Client: The target is endoribonuclease YbeY from Chloroflexota: MSYEIFIHADPRYHHKIHDLEMIADTALHYLHAQPGDLTLVLADNETIQQLNNEFAGVNQPTDVLSFPNGDTDVETDRTYYGDIVLSIPFAEEQAREAGHSLKDELTLLILHGILHLLGFEHSDNRERQEMWSLQDEILAHLGSKITSPR

The starting binder is a nanobody: QVQLVESGGGLVQAGGSLRLSCAASGRLLPISTMGWYRQAPGKQRELVAAITGGGRIKYGDFVKGRFTISRGNAKNTVYLQMNSLSVEDTAVYYCAASNNVFDFDTRFLVSGMEYWGQGTQVTVSS

The predicted pose of the binder on its target:
């Protein structure tokens, strides 16, 4: 009953692997998610812009993209939740603007990505409130002093 | 890690058609690139067609509209429809894939592929 968190990083960003795995693992446990796996992809603005364009037709960089899969491996009975792609330089800029650390920013983005992979949305008021509440609870559990953006 | 298994190769008359299939098992990401590459005896391996998870496609120049690549909805299969085959198309055709999305200059090149199938022979007779 465990989660495997894979890191797939641009070589420029390899140094951050351990803390990010722990963040994602903690979030999945807190949410009581079914056994399964996901990948955190650490990229730059060019890569995430290209992915945003190819998958959504939006030719702009962004901070995080989620690529859900949801398939259960029939041999292992494990779910592959999908990929969460993070732009490190985009997150760095957002952290500076918000006045908190890169680690705090990546924590928020990873939590946001996981909730999307699990099917939470923020397209209406009820979904936004549920998502923000869960993000805030998990942030507090991880010892972070920041709160979800509103 | 990722295993690729090709099928659909064989012997065909010039002007004929073949459809190649490739199935990936293991951890191939939804954002990955999959493709077909070929190698004739004494030649370098070359791009035939490749497709990203988002549907961006590149063909080798020699294809000239004769071949079509497609990717299954689950992102772990890739197909190559080959029409109007000629004897110059005789080669071993390899399925390849890569989870590396960080170097857009090499994502369709042979050097950018991380995983390779065993290959399937296509032989075009006159």
């Amino acid at each position: 009953m465990s989660y495997e968190i894979f890191i797939h990083a641009d070589p420029r960003y390899h140094h951050k692997i351990h803390d990010l795995e722990m963040i994602a693992d903690t979030a999945l446990h807190y949410l009581h998610a079914q056994p399964g796996d996901l990948t955190l992809v650490l990229a730059d603005n060019e890569t995430i812009q290209q992915l945003n364009n190819e998958f959504a037709g939006v030719n702009q960089p962004t901070d995080v993209l989620s690529f859900p899969n949801g398939d259960t491996d029939v041999e292992t009975d494990r779910t592959y939740y999908g990929d969460i792609v993070l732009s490190i330089p985009f997150a760095e800029e957002q952290a500076r603007e918000a006045g908190h650390s890169l680690k705090d920013e990546l924590t928020l983005l990873i939590l946001h990505g996981i909730l999307h992979l699990l099917g939470f949305e923020h397209s209406d008021n009820r979904e936004r409130q549920e998502m923000w509440s869960l993000q805030d609870e998990i942030l507090a559990h991880l010892g972070s002093k920041i709160t979800s953006p509103r | 890690q990722v295993q690729l298994v090709e099928s659909g190769g064989g012997l065909v008359q010039a002007g004929g058609s073949l459809r190649l299939s490739c199935a990936a098992s293991g951890r191939l990401l939804p954002i990955s690139t999959m493709g077909w590459y070929r190698q004739a005896p004494g030649k370098q391996r070359e791009l035939v067609a490749a497709i990203t998870g988002g549907g961006r496609i590149k063909y080798g120049d020699f294809v000239k509209g004769r071949f079509t690549i497609s990717r299954g909805n689950a992102k772990n299969t890739v197909y190559l429809q080959m029409n109007s085959l000629s004897v110059e198309d005789t080669a071993v055709y390899y399925c390849a894939a890569s989870n590396n999305v960080f170097d857009f200059d090499t994502r369709f090149l042979v050097s950018g592929m991380e995983y390779w199938g065993q290959g399937t022979q296509v032989t075009v007779s006159s």

Where do they meet?

Consultant: On a target surface of strands, including H8, F67 and D83, and a helical stretch from T47 to F55. Numbering is sequential along each chain, with no antibody scheme. In the binder's CDR1, L29 and P30 lie against target D83, while I31 sits among target V41, L51, F55 and F67. In CDR3, F102 covers target H8 to D10, V41 and A43. Target E54 takes a hydrogen bond from binder T52 and salt bridges from binder R56 and R107. Nothing here is measured; structures and binding outcomes alike are computed.

Client: Would T33→V/G54→L/V101→I leave the nanobody binding any differently from the start?

Consultant: Yes, more weakly, by prediction. In CDR2, L54 reaches target F55 and F67, but I101 only grazes target T47, where valine sits snugly. Binder I31 loses target V41 and F55, and binder T52 loses its hydrogen bond. Position 33 has no lasting contact either way. The losses may outweigh the new packing. The start remains our baseline.

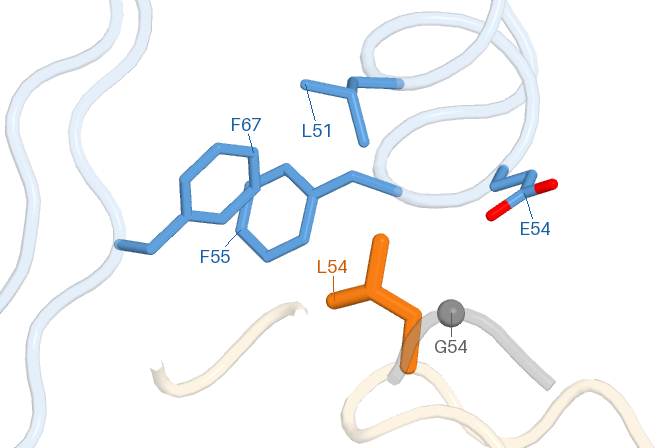
Binder G54→L, with the old residue gray, the new one orange, and target L51, E54, F55 and F67 blue. Dashes in these pictures mark polar contacts in a single prediction; a bond that most other predictions lack is treated as absent in the text.

Client: How does I31→L/N99→T/R107→G look for binding?

Consultant: Poor; predicted binding deteriorates sharply, so the baseline stays. The changes alter the hydrophobic I31, replace N99, which has a backbone hydrogen bond with target H8, and remove a salt bridge to target E54. No reliable bound structure emerges, so I cannot apportion blame.

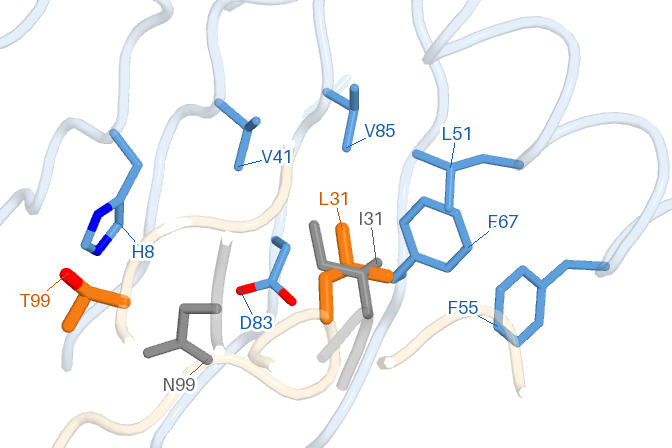
Binder I31→L/N99→T with target H8, V41, L51, F55 and F67.

Client: Does L29→Q/N100→D/F104→W hurt binding?

Consultant: No, it is predicted to help, and becomes the baseline. Like leucine, Q29 rests against target T39 and D83, but it adds a hydrogen bond to that aspartate. F104 touches target T47 and Q50, whereas the larger W104 spans target Q50, L51 and E54 and hydrogen-bonds to Q50. D100 makes no lasting contact. Combining packing with hydrogen bonding may suit these partly polar patches, though no change is isolated.

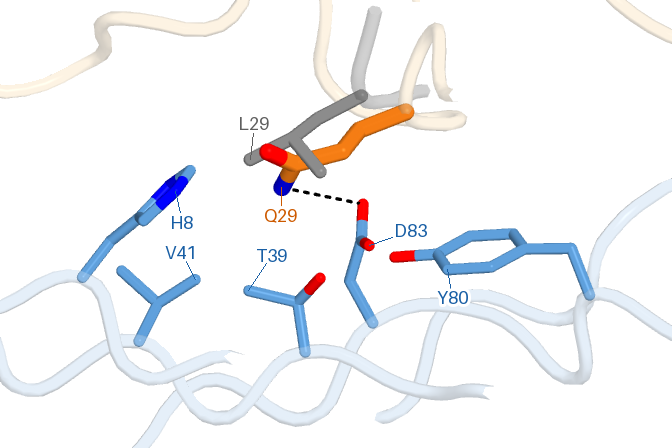
Binder L29→Q with target H8, T39 and D83.

Client: Does the nanobody bind better with I31→Y/G53→Y/G54→M?

Consultant: No, far worse in the prediction, and we keep the baseline. I31 fits against target L51 and F67, while both glycines merely brush target F55. Three larger side chains may crowd this area, but there is no trustworthy pose to show it.

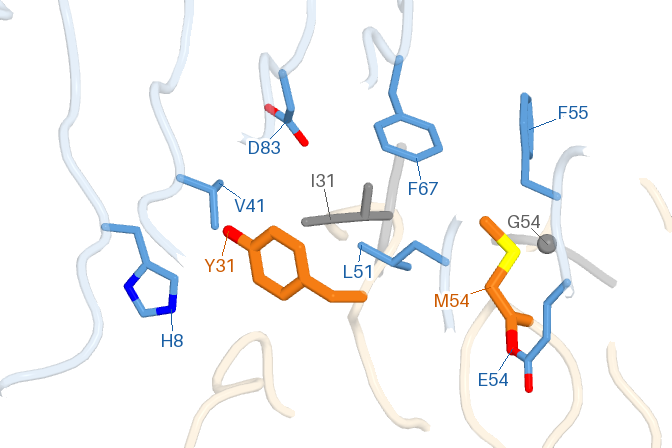
Binder I31→Y/G54→M with target L51, E54, F55 and F67.

Client: Determine whether binding rises after Q29→F.

Consultant: No, computed binding falls steeply, so Q29 stays. Phenylalanine lies against target H8, T39 and D83 but cannot make glutamine's hydrogen bond to D83. Binder I31 also loses its backbone bond to that aspartate. A bulky nonpolar ring seems a poor neighbor for the carboxylate.

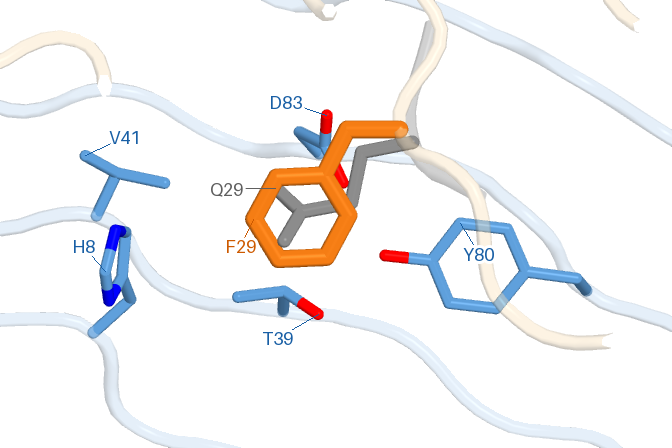
Binder Q29→F with target H8, T39 and D83.

Client: Can you tell me whether P30→A/N99→D improves or worsens binding?

Consultant: It improves predicted binding, and both changes carry forward. Proline leans on target F67, Y80 and D83 but has no backbone NH to donate. A30 keeps the F67 contact and gains a backbone hydrogen bond to target D83, while D99 only skims target H8. That bond is a plausible but unproven cause, and it comes as binder Q29 and W104 each lose one.

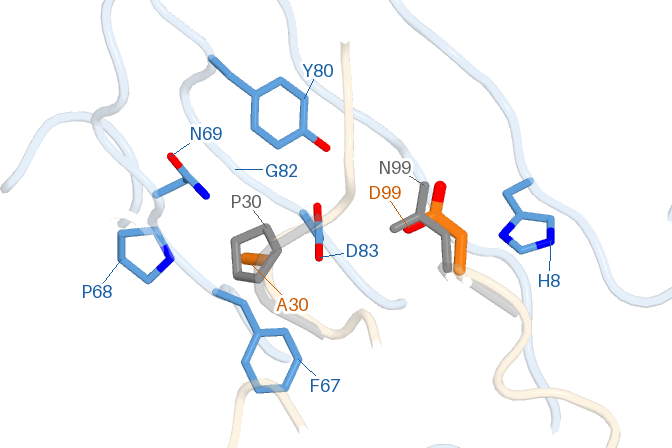
Binder P30→A/N99→D with target H8, F67, Y80 and D83.

Client: Would R27→S/I31→S/W104→L leave binding any different from the baseline?

Consultant: Yes, it is expected to be much weaker, so none is kept. In the baseline, R27 contacts target F6 and D37, I31 meets the hydrophobic patch around target L51, and W104 covers the helix. Shrinking all three probably removes too much contact, though the variant cannot be placed reliably.

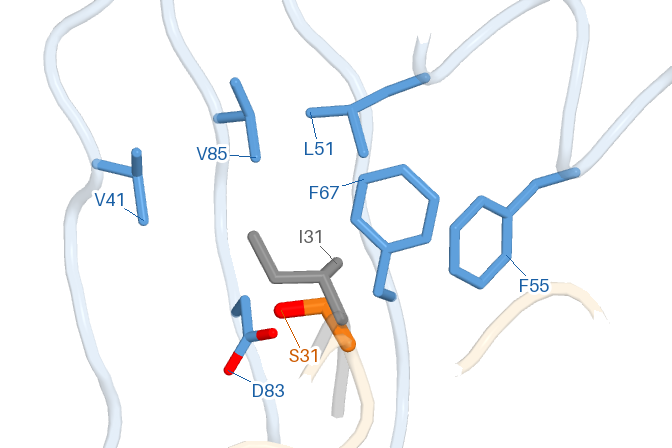
Binder I31→S, laid onto the earlier pose, with target L51, F55, F67 and D83.

Client: How does G53→Y/G54→M/D100→N look?

Consultant: Promising: modelled binding improves, giving a new baseline. Where the glycines hardly reach the target, Y53 packs against target F67 and hydrogen-bonds to the backbone of target P68, and M54 meets target E54, F55 and F67. Position 100 still just grazes target H8. Covering the aromatic patch probably helps, which makes I31→Y the likely problem in the earlier design with this CDR2 pair.

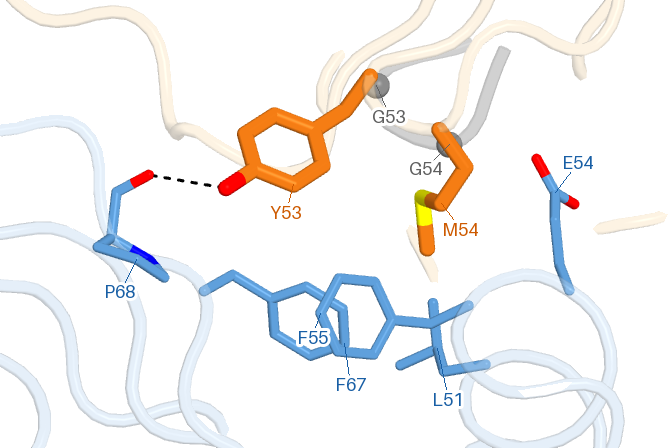
Binder G53→Y/G54→M with target E54, F55, F67 and P68.

Client: Does I31→Q/D99→S/N100→Y hurt binding?

Consultant: Yes, it badly hurts predicted binding, and the baseline stands. The new contacts are too uncertain to read. Since binder D99 and N100 scarcely touch the target, I suspect the polar glutamine, which replaces isoleucine against hydrophobic target L51 and F67.

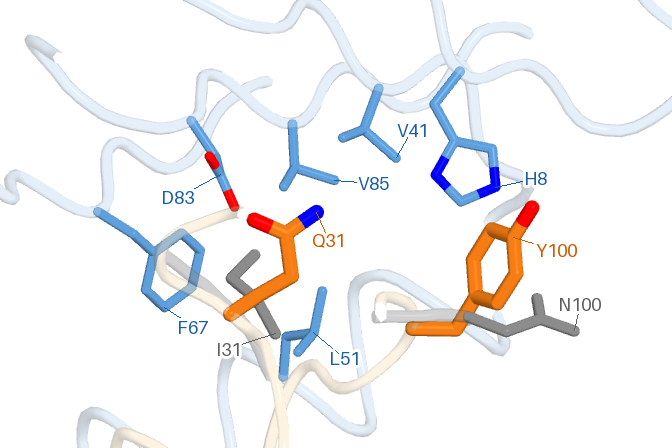
Binder I31→Q/N100→Y, laid onto the earlier pose, with target H8, L51, F67 and D83.

Client: Does the nanobody bind better with T52→L?

Consultant: Yes, better by prediction, so L52 joins the baseline. It trades threonine's hydrogen bond to target E54 for packing against target E54 and F55. Binder Y53 now also reaches target F55, and the binder's framework K75 gains hydrogen bonds to target N69 and D71. Nonpolar coverage appears worth more here than the lost bond.

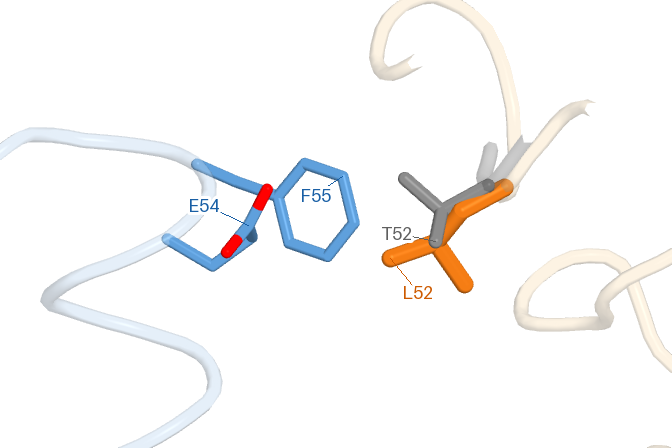
Binder T52→L with target E54 and F55.

Client: Determine whether binding rises after Q29→L/F102→M.

Consultant: No, it is predicted to fall a long way, and both are dropped. L29 still packs but lacks the hydrogen bond Q29 now makes to target H8. M102 keeps target D10, A43 and T47 but gives up target H8, A9, V41 and L42. A flexible chain may cover this surface less well than a flat ring, though either change could be responsible.

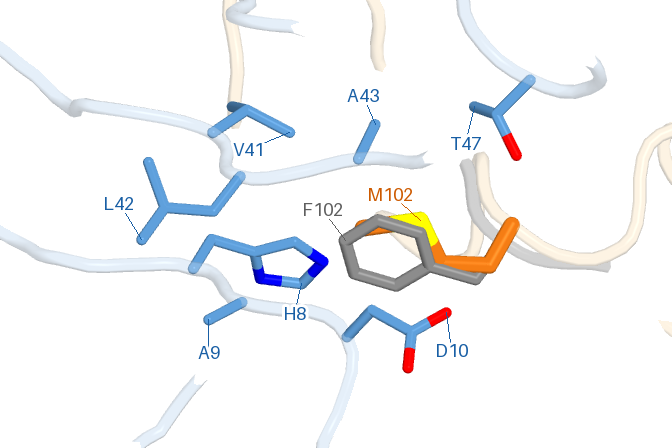
Binder F102→M with target H8, A9, D10, V41, L42, A43 and T47.

Client: Can you tell me whether R56→H/V101→H improves or worsens binding?

Consultant: It greatly worsens computed binding, so the baseline holds. H56 hydrogen-bonds to target E54 but loses arginine's salt bridge, as expected of a mostly uncharged side chain. H101 only brushes target T47, which valine packs against. Both losses could contribute.

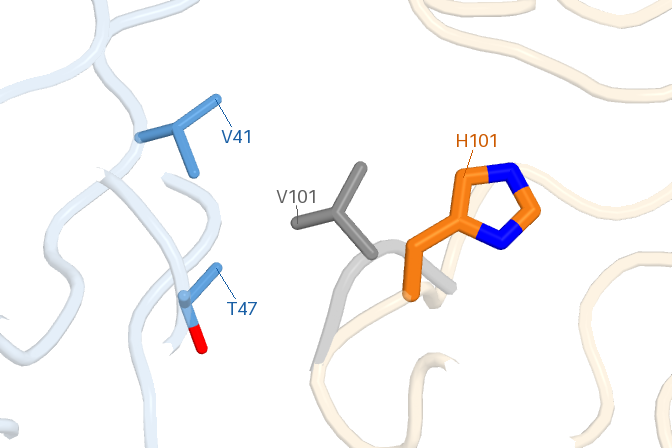
Binder V101→H with target V41 and T47.

Client: Would Y53→G make the nanobody bind any differently?

Consultant: Yes, more weakly in the model, so Y53 stays. Glycine gives up the ring's packing with target F55 and F67 and the bond to target P68's backbone. This lone reversal supports a contribution from the tyrosine itself.

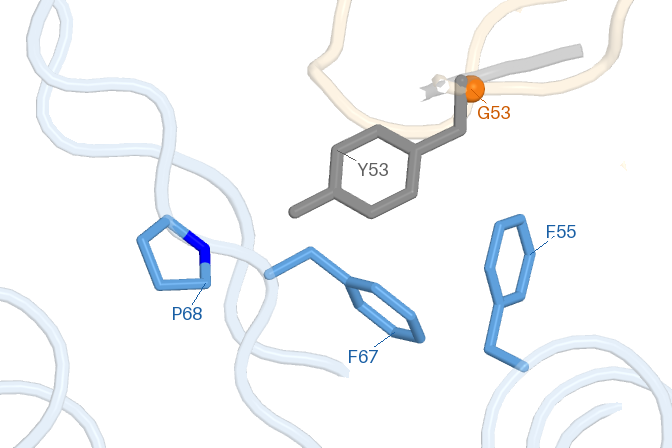
Binder Y53→G with target F55, F67 and P68.

Client: How does R27→Q/A30→G/R56→Y look for binding?

Consultant: Poor; expected binding deteriorates severely, and nothing carries forward. Binder R27 rests on target F6, A30 on target F67, and R56 pairs with target E54. Losing that charge pair and loosening CDR1 with glycine might both matter, but no dependable pose confirms it.

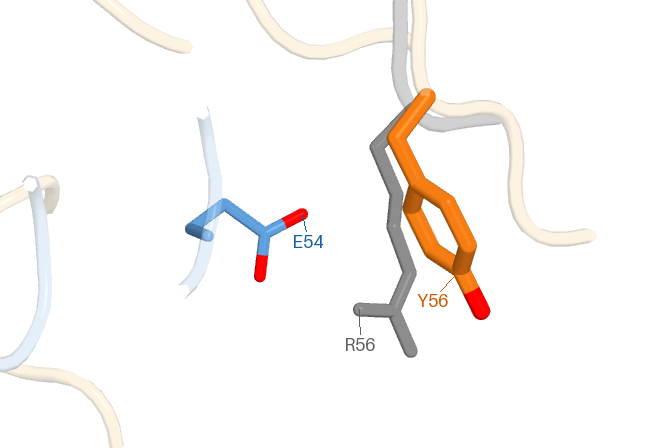
Binder R56→Y, laid onto the earlier pose, with target E54.

Client: Does A30→R hurt binding?

Consultant: Yes, predicted binding suffers heavily, so A30 remains. Arginine keeps alanine's contacts and adds hydrogen bonds to target P68 and N69, so its own contacts do not explain the drop. However, binder Q29 loses its packing with target H8 and T39, and binder K75 its bond to target N69. The long side chain may displace its neighbors.

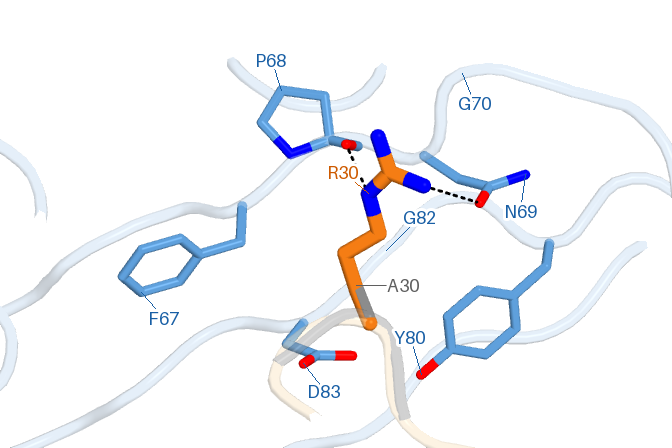
Binder A30→R with target F67, P68, N69 and D83.

Client: Does the nanobody bind better with Q29→F/Y53→A/W104→F?

Consultant: No, it is predicted to bind far worse, leaving the baseline unchanged. There is no credible pose to inspect, but the result fits the earlier costs of replacing Q29 beside target D83 and removing Y53 from target F55 and F67. The effect of trimming W104 on the helix cannot be separated.

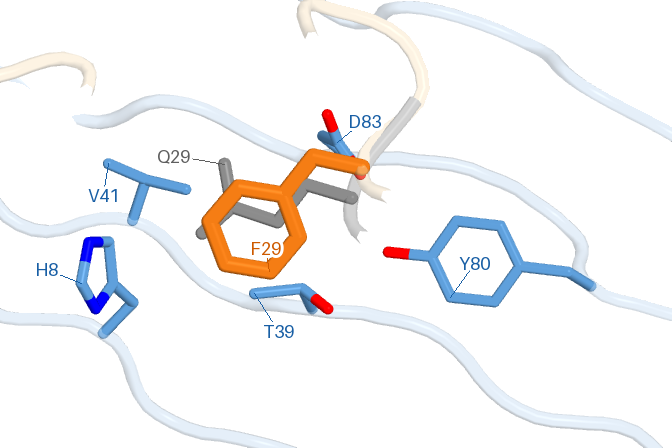
Binder Q29→F with target H8, T39, V41, Y80 and D83.

Client: Which design is best overall?

Consultant: The one carrying L29→Q/P30→A/T52→L/G53→Y/G54→M/N99→D/F104→W. It is predicted to bind far better than the start, with a confidently modelled interface.

Its sequence is: QVQLVESGGGLVQAGGSLRLSCAASGRLQAISTMGWYRQAPGKQRELVAAILYMGRIKYGDFVKGRFTISRGNAKNTVYLQMNSLSVEDTAVYYCAASDNVFDWDTRFLVSGMEYWGQGTQVTVSS

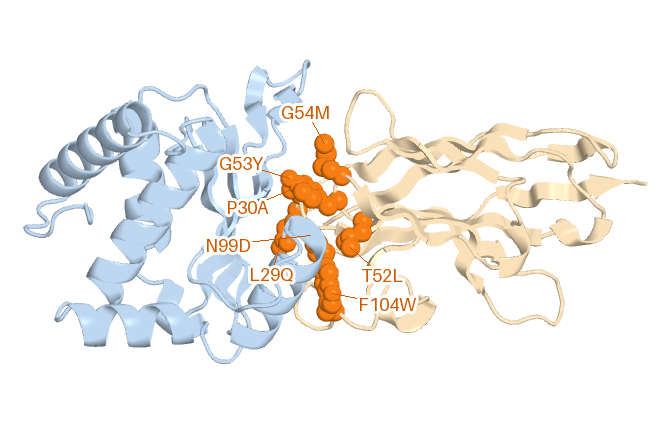
The whole final complex, with the target pale blue, the binder pale orange, and side chains that differ from the start as orange spheres.

Client: What does this target want from a binder?

Consultant: In CDR1, the predictions favor polar Q29 beside target H8 and D83, a small A30, and hydrophobic I31 against target L51 and F67, with the backbones of binder 30 and 31 bonding to target D83. In CDR2, they favor nonpolar L52 on target F55 and aromatic Y53 across target F55 and F67. In CDR3, they favor a compact V101 at target T47 and broad rings, F102 on the strands and W104 on the helix. Positive charges complete the interface: binder R56 and R107 at target E54, and binder K75 at target D71.

They disfavor phenylalanine at binder position 29, arginine at 30 and removing the ring at 53. Every design replacing binder I31, R56, V101 or F102 also fares worse, though always alongside other changes, so that caution is less certain.